The target is an outer membrane protein beta-barrel domain-containing protein from Alteromonadales.

Target sequence: MMKKTLLALVLAGTSFASQANWQAGVGYVNLSDSEGGDSISLNALVGSLGYKFKTGDNFYLVPELRLGTGVGDDELYGAKIEVESFTALSLRGQYDLESGLYIYGAPSYANLEVKASAYGESASEDEWEFGLGGGVGYNFSNAMLAELSYEQFDGVDVVSLAVKFDF

Starting nanobody, numbered sequentially like the target: DVQLVESGGGLVQPGGSLRLSCAASGDTFRIFSMGWYRQAPGKQRELVATIIGPAVIHYADSVKGRFTISRDNAKNTVYLQMNSLRPEDTAVYYCNAMVIRPFSGLGSYWGQGTLVTVSS

A model of the two together, with the target as the first chain:
Amino acid sequence: MMKKTLLALVLAGTSFASQANWQAGVGYVNLSDSEGGDSISLNALVGSLGYKFKTGDNFYLVPELRLGTGVGDDELYGAKIEVESFTALSLRGQYDLESGLYIYGAPSYANLEVKASAYGESASEDEWEFGLGGGVGYNFSNAMLAELSYEQFDGVDVVSLAVKFDF
Amino acid sequence: DVQLVESGGGLVQPGGSLRLSCAASGDTFRIFSMGWYRQAPGKQRELVATIIGPAVIHYADSVKGRFTISRDNAKNTVYLQMNSLRPEDTAVYYCNAMVIRPFSGLGSYWGQGTLVTVSS
């Protein structure tokens, strides 16, 4: 009884540890919009958590959650604009290359909340929007990766640089 | 979207007065501020006056005491009463509305402009 239970726990633990299916990270994100000669650029720190499901040869589906908050601000016509929060749900299709490189594409559904302030008044608004993007990454150590990404949500371009950790 | 329509520009003698109107329509619930900018030939567009949030008003120093901005909340309309006009007030006057729309046009909306000429 105890030996079979212990063997099952060892086999389950060994299977989990040998696959490293979870992926978490932190990234620096730039969100920019340029319309009609006006431009705005906002920055955020974003944490991520995803799970890699192997679905083919070197191919993974990776549901991912991202949560972030703004860093700094920008100014447009005397109003200070800043990110309050960023939330994204993504489903990545990831392809691993032989050299530790990978590429991916992903549809996403994201919420961006921004705050505008001027002359002692402020207001915040949030909006959900679909986006499409992708990126390239590199496994530069046993469990650590660097990732560069580009996404587009309607009129907003999102460029990200992240460090991620498999476990 | 927000659409802005200006009216009230024209030709006036120095010392005269004009009243500009700007009517906002569309998704006006998200408007953070409304106001007036102007652009003279060969110059950058500059702030004239703005109403921010419920009641905060800011004027450029060059128009303070001569221009008055006001709002009719029921009509989503902003007015600029311009008194004691000078030749240097000659410009195209633009209505502006600042809105908060994170993905769908974050920033500002502009009207097409109305010309004000102050000349003898």
């Amino acid at each position: 009884m105890m030996k079979k239970t212990l063997l099952a726990l060892v086999l389950a633990g060994t299977s989990f540890a040998s696959q490293a299916n979870w992926q978490a990270g932190v990234g620096y994100v730039n969100l920019s919009d340029s319309e009609g000669g006006d431009s705005i650029s906002l920055n955020a720190l974003v944490g991520s958590l995803g799970y890699k499901f192997k679905t083919g040869d070197n191919f993974y589906l990776v549901p991912e959650l991202r949560l972030g908050t703004g860093v700094g601000d920008d100014e447009l016509y005397g109003a200070k604009i800043e990110v309050e929060s960023f939330t994204a749900l993504s489903l990545r299709g990831q392809y691993d290359l032989e050299s530790g490189l990978y590429i991916y594409g992903a549809p996403s559904y994201a919420n961006l909340e921004v705050k505008a302030s001027a002359y002692g008044e402020s207001a915040s608004e949030d909006e959900w929007e679909f986006g499409l993007g992708g990126g390239v990454g590199y496994n530069f150590s046993n469990a650590m990766l660097a990732e560069l990404s580009y996404e587009q949500f309607d009129g907003v371009d999102v460029v990200s640089l992240a460090v991620k950790f498999d476990f | 979207d927000v659409q802005l329509v200006e009216s009230g520009g024209g030709l006036v003698q120095p010392g005269g007065s004009l009243r500009l109107s700007c009517a906002a329509s569309g998704d006006t619930f998200r408007i953070f501020s409304m106001g007036w900018y102007r652009q003279a030939p060969g110059k950058q567009r500059e702030l004239v006056a703005t109403i921010i949030g419920p009641a905060v008003i800011h004027y450029a120093d060059s128009v303070k005491g001569r221009f008055t901005i006001s709002r009719d909340n029921a009509k989503n309309t902003v007015y600029l009463q311009m008194n004691s006009l000078r030749p240097e007030d000659t410009a195209v006057y633009y209505c502006n509305a600042m809105v908060i729309r994170p993905f769908s046009g974050l920033g500002s909306y502009w009207g097409q402009g109305t010309l004000v000429t102050v000349s003898s």

The structures and effects we discuss are a model's predictions, plausible but never verified by measurement.

## Mutant 1: V56S and P102R

We begin with V56S and P102R, and predicted binding is on par with the baseline, our starting design. In CDR2, S56 gives up the target's Y119 but hydrogen-bonds to its E121. In CDR3, P102 lies against the target's L112, V114 and E125 through E127, whereas arginine keeps only E127 and forms salt bridges with E127, E129 and D154. Perhaps the charge pairing just offsets the lost packing.

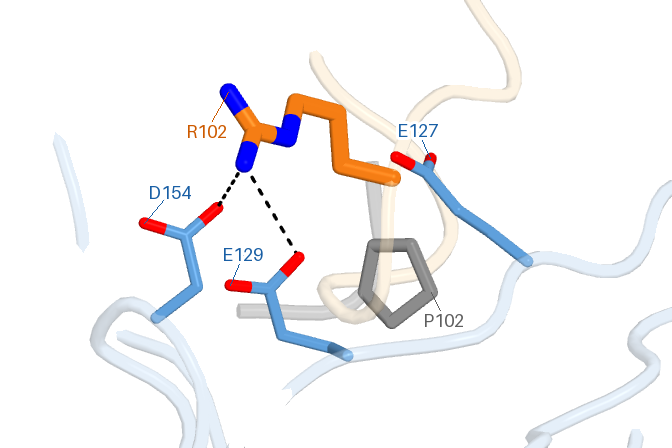
P102R near target E127, E129 and D154, with the old binder laid onto the new pose, the old side chain gray, the new one orange and target residues blue. These views use one predicted model apiece and draw its polar contacts as dashes; only those that persist from model to model count as bonds in the text.

## Mutant 2: F103K and L106R

Benchmarked against the baseline, F103K with L106R ranks about equally for predicted binding. F103 in CDR3 covers a broad target patch that includes A110, L112, F153 and V156. Lysine abandons most of it and pairs with the target's D154, while R106 trades the target's I40 for a salt bridge to E35. Again, charges may be compensating for lost nonpolar contact.

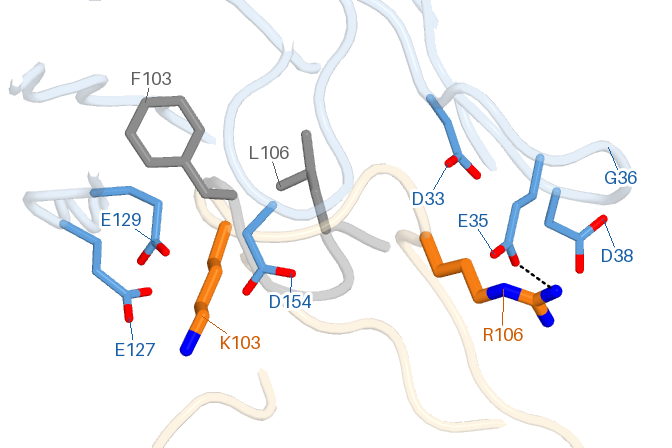
F103K and L106R, with target residues including E35, E127 and D154.

## Mutant 3: I52V and H58N

The mutant carrying I52V and H58N is expected to bind about as tightly as the baseline. Both changes are in CDR2. The shorter V52 keeps the target's Y119 and E121 but loses A118, and N58 still touches Y119 without the histidine's hydrogen bond. In this setting, the losses appear tolerable.

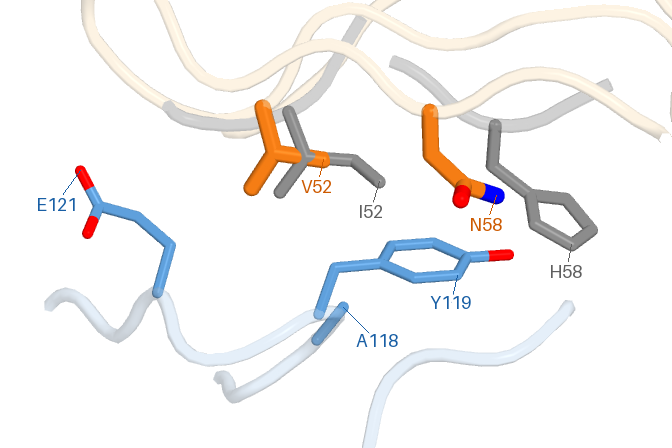
I52V and H58N beside target A118, Y119 and E121.

## Mutant 4: I100V and F103W

With I100V and F103W, the binder is predicted to grip the target about the same. Tryptophan covers much of the phenylalanine's patch, reaches the target's F86, and hydrogen-bonds to the backbone of its A110 and E127. Nearby in CDR3, V100 loses the target's A116 and A123, keeping only E125. A gain and a loss could be cancelling.

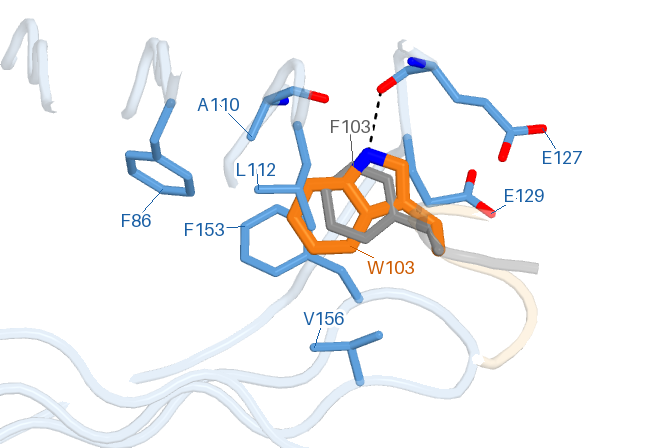
F103W among target F86, A110, L112, F153 and V156.

## Mutant 5: G53R and P102R

Next come G53R and P102R, and modelled binding is level with the baseline. G53 in CDR2 has no lasting contact, while arginine there pairs with the target's E121. R102 again forfeits the proline's packing, this time pairing with the target's E35. So far, adding salt bridges to this acidic surface brings no net predicted gain.

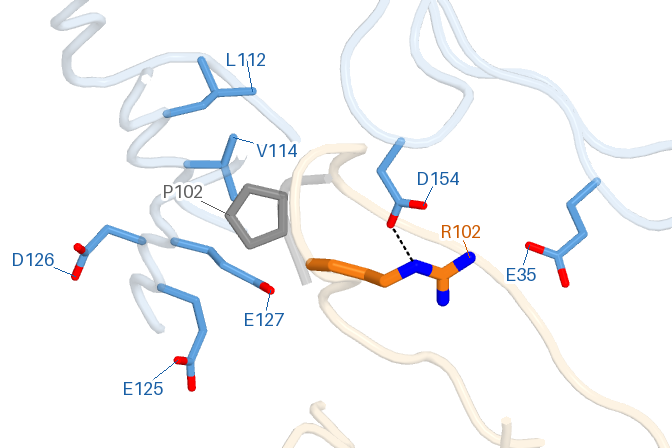
P102R, with target residues including E35, L112, V114 and E127.

## Mutant 6: I52V and F103W

Set against the baseline, I52V with F103W ranks higher for predicted binding. V52 retains the isoleucine's target partners, A118, Y119 and E121. W103 adds the target's F86 and preserves backbone hydrogen bonds with its E127 and G155, and now I100 is intact. The larger ring plausibly fills the patch better, though neither change is tested alone. We carry both forward as the new baseline.

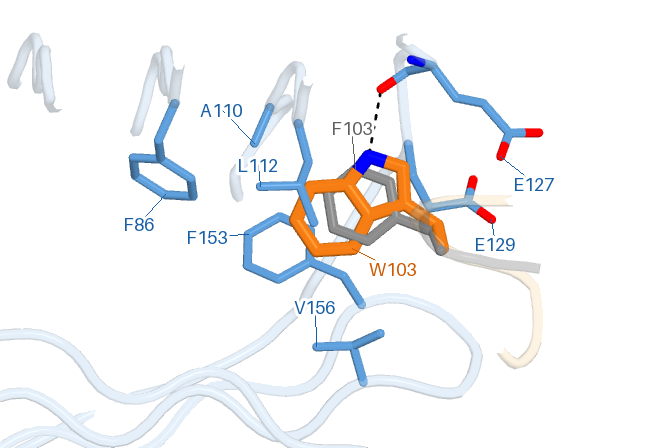
F103W against target F86, A110, L112, F153 and V156.

## Mutant 7: W103N

Taken alone, W103N is predicted to bind less tightly than the baseline. All the tryptophan's contacts give way to a hydrogen bond with the target's D154, and the binder's P102 slips off the target's L112 and V114. A small, neutral, polar side chain seems a poor substitute for the ring. The earlier lysine also lost this patch, but had a charge and an accompanying change that may have compensated. We keep W103.

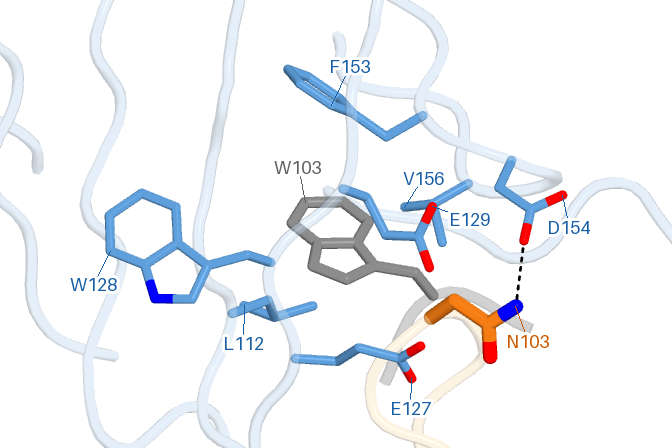
W103N, with target L112, E127, F153, D154 and V156.

## Mutant 8: L106R and G107I

With L106R and G107I in CDR3, the binder is expected to grip the target less well. L106 only grazes the target's I40, and arginine instead forms a salt bridge with its D38. Neither residue at 107 holds a lasting contact. The binder also settles differently, and its F32 in CDR1 leaves the target's S117, A118 and S122 for Y77. That rearrangement may be the cost, but we cannot assign it to either change.

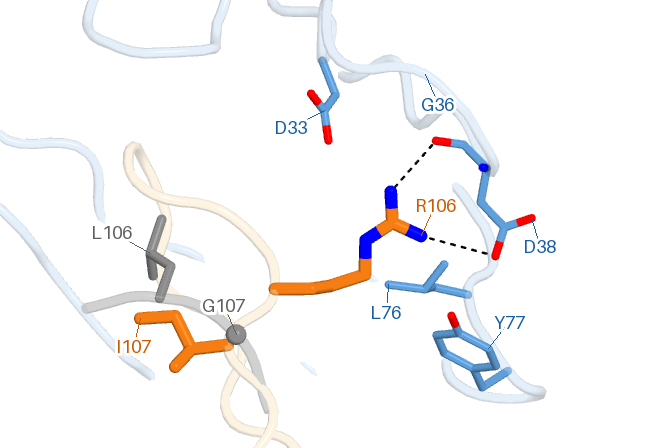
L106R and G107I near target D38, L76 and Y77, with the old binder laid onto the new pose.

## Mutant 9: R30K and P102V

For R30K with P102V, the computed result is binding comparable to the baseline. In CDR1, lysine moves the salt bridge from the target's E125 to E127. V102 touches the same target residues as the proline. Both changes look conservative here, and neither is kept.

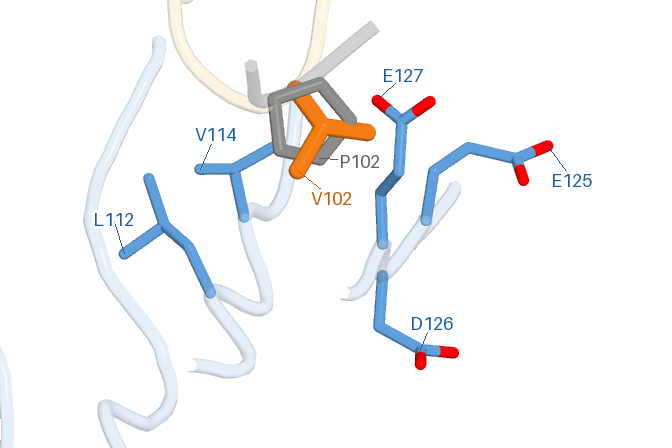
P102V against target L112, V114 and E125 through E127.

## Mutant 10: P102A and G107I

Compared with the baseline, P102A with G107I ranks higher for predicted binding. Yet alanine touches less, keeping only the target's D126 and E127, and I107 still has no stable partner. Elsewhere, the binder's I100 moves from the target's A123 to S124, and its L106 reaches A79. The contacts don't readily explain the gain, although replacing a proline and a glycine could alter the loop's preferred shape. Both changes join the baseline.

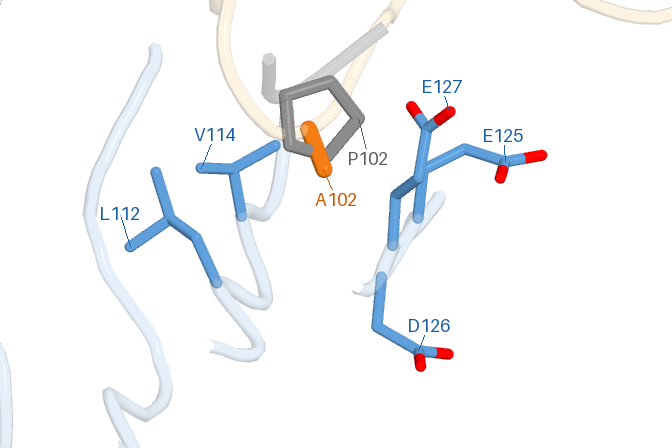
P102A beside target L112, V114 and E125 through E127.

## Mutant 11: M98N

On its own, M98N is expected to weaken binding relative to the baseline. M98, near the start of CDR3, rests against the target's L76 and Y77, whereas asparagine only brushes Y77. A short polar amide probably suits these leucine and tyrosine side chains less than a nonpolar chain does. The baseline stands.

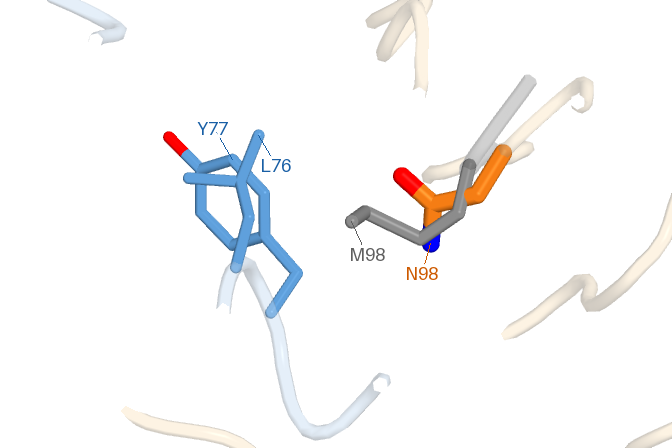
M98N beside target L76 and Y77.

## Mutant 12: V56N and H58N

With V56N and H58N, the predicted grip on the target is far worse. Locally, little seems amiss: N56 adds contact with the target's Y119 and a hydrogen bond to E121, and N58 still touches Y119. Elsewhere, the binder's T50 loses Y119, its L106 loses the target's A79, and its S108 loses a hydrogen bond to the target's D38. These scattered losses may contribute, but hardly explain so large a drop.

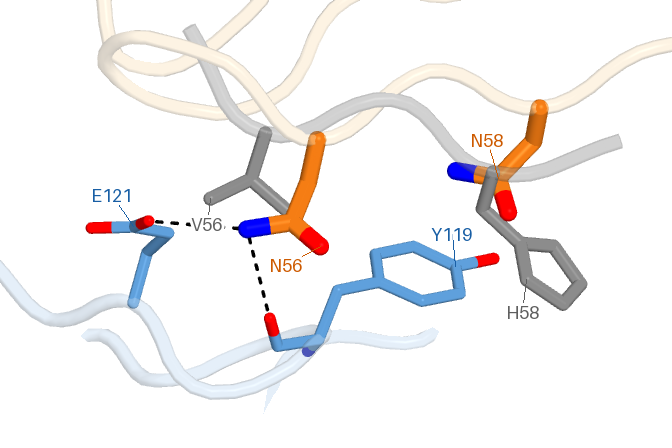
V56N and H58N beside target Y119 and E121.

## Mutant 13: H58N and A102P

Now we take H58N with A102P, and the binder is modelled as far looser than the baseline. The restored proline regains the target's L112, V114 and E125, and N58 stays against its Y119. However, the binder's T50 again loses Y119, and its F32 loses the target's S122 and A123. H58N is common to this mutant and the previous one, which casts suspicion on it, although it was tolerated alongside I52V in the starting design.

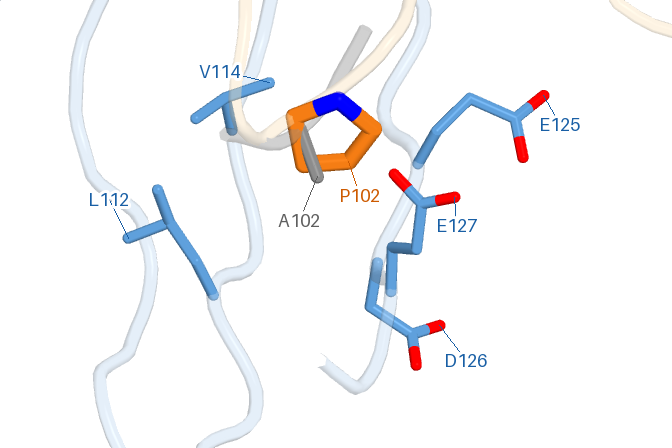
A102P against target L112, V114 and E125 through E127.

## Mutant 14: M98L

Benchmarked against the baseline, M98L ranks higher for predicted binding. Leucine keeps the target's Y77 but loses L76, while the binder's F32 gains the target's A79. Since both leucine and asparagine give up L76, the useful feature is more likely a nonpolar side chain seated against Y77. Leucine, being less flexible than methionine, may also pay less to settle there. M98L enters the baseline.

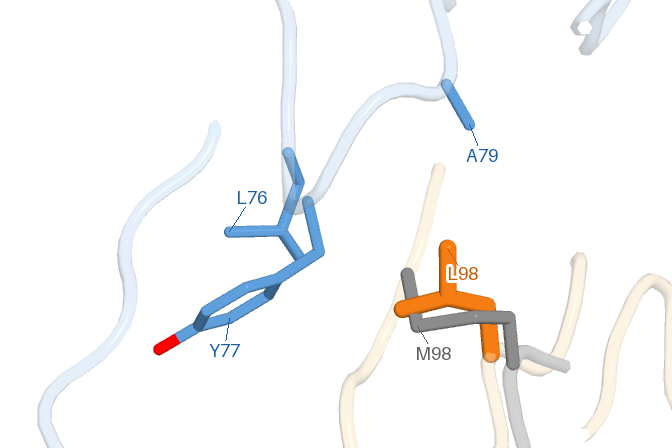
M98L with target L76, Y77 and A79.

## Mutant 15: H58N and A102P with L98

Made on this baseline, H58N with A102P is predicted to bind far less tightly. N58 now loses the target's Y119 altogether. P102 recovers the target's L112 and V114, but the binder's I100 loses V114 and S124, and its framework Y37 loses the target's Y77. Extra contact at 102 may come at the expense of other positions, though the two changes remain unseparated. We keep H58 and A102.

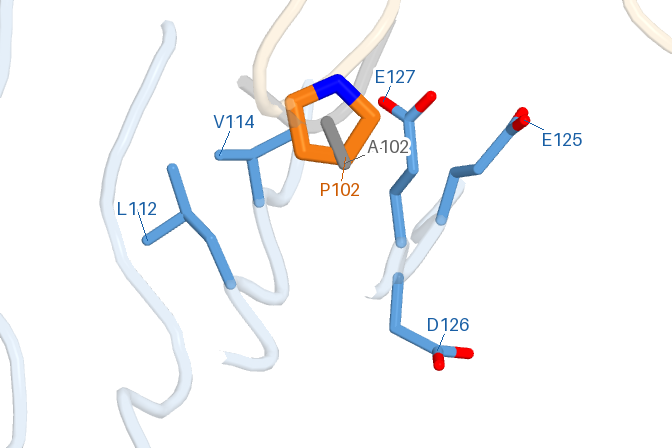
A102P beside target L112, V114 and E125 through E127.

## What this target wants

The best design is mutant 14, which carries I52V, M98L, P102A, F103W and G107I. It is predicted to bind far better than the start, with a confidently modelled interface.

Final sequence: DVQLVESGGGLVQPGGSLRLSCAASGDTFRIFSMGWYRQAPGKQRELVATIVGPAVIHYADSVKGRFTISRDNAKNTVYLQMNSLRPEDTAVYYCNALVIRAWSGLISYWGQGTLVTVSS

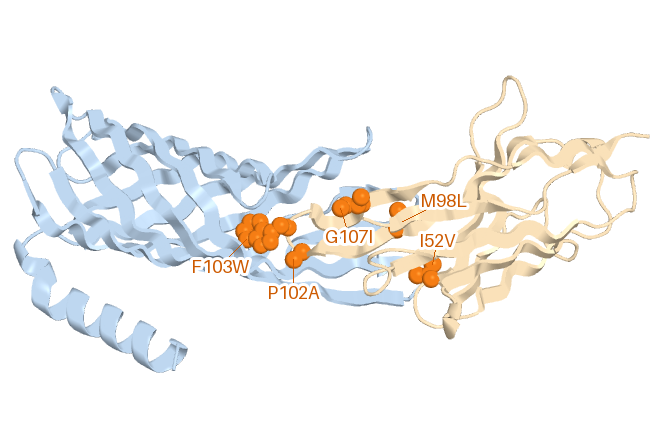
The final complex, with the target pale blue, the binder pale orange and side chains that differ from the start as orange spheres.

The predictions favor a large aromatic residue at binder position 103, with tryptophan spanning the target's F86, A110, L112, F153 and V156. They also favor a nonpolar residue at 98, leucine being the best tried, against the target's Y77, which the binder's framework Y37 and W110 also touch. Between these patches, the binder's F32 and I100 lie along the target strands around A116 and A123.

Around the target's Y119 and E121, the favored CDR2 keeps valines at 52 and 56 and histidine at 58. In CDR3, alanine at 102 with isoleucine at 107 is favored as a pair, possibly for loop shape.

The predictions argue against asparagine at 98 or 103, and against H58N combined with V56N or A102P. And although the target's surface is rich in acidic residues, no mutant that introduces arginine or lysine improves predicted binding. The model favors well-fitted nonpolar side chains over added salt bridges.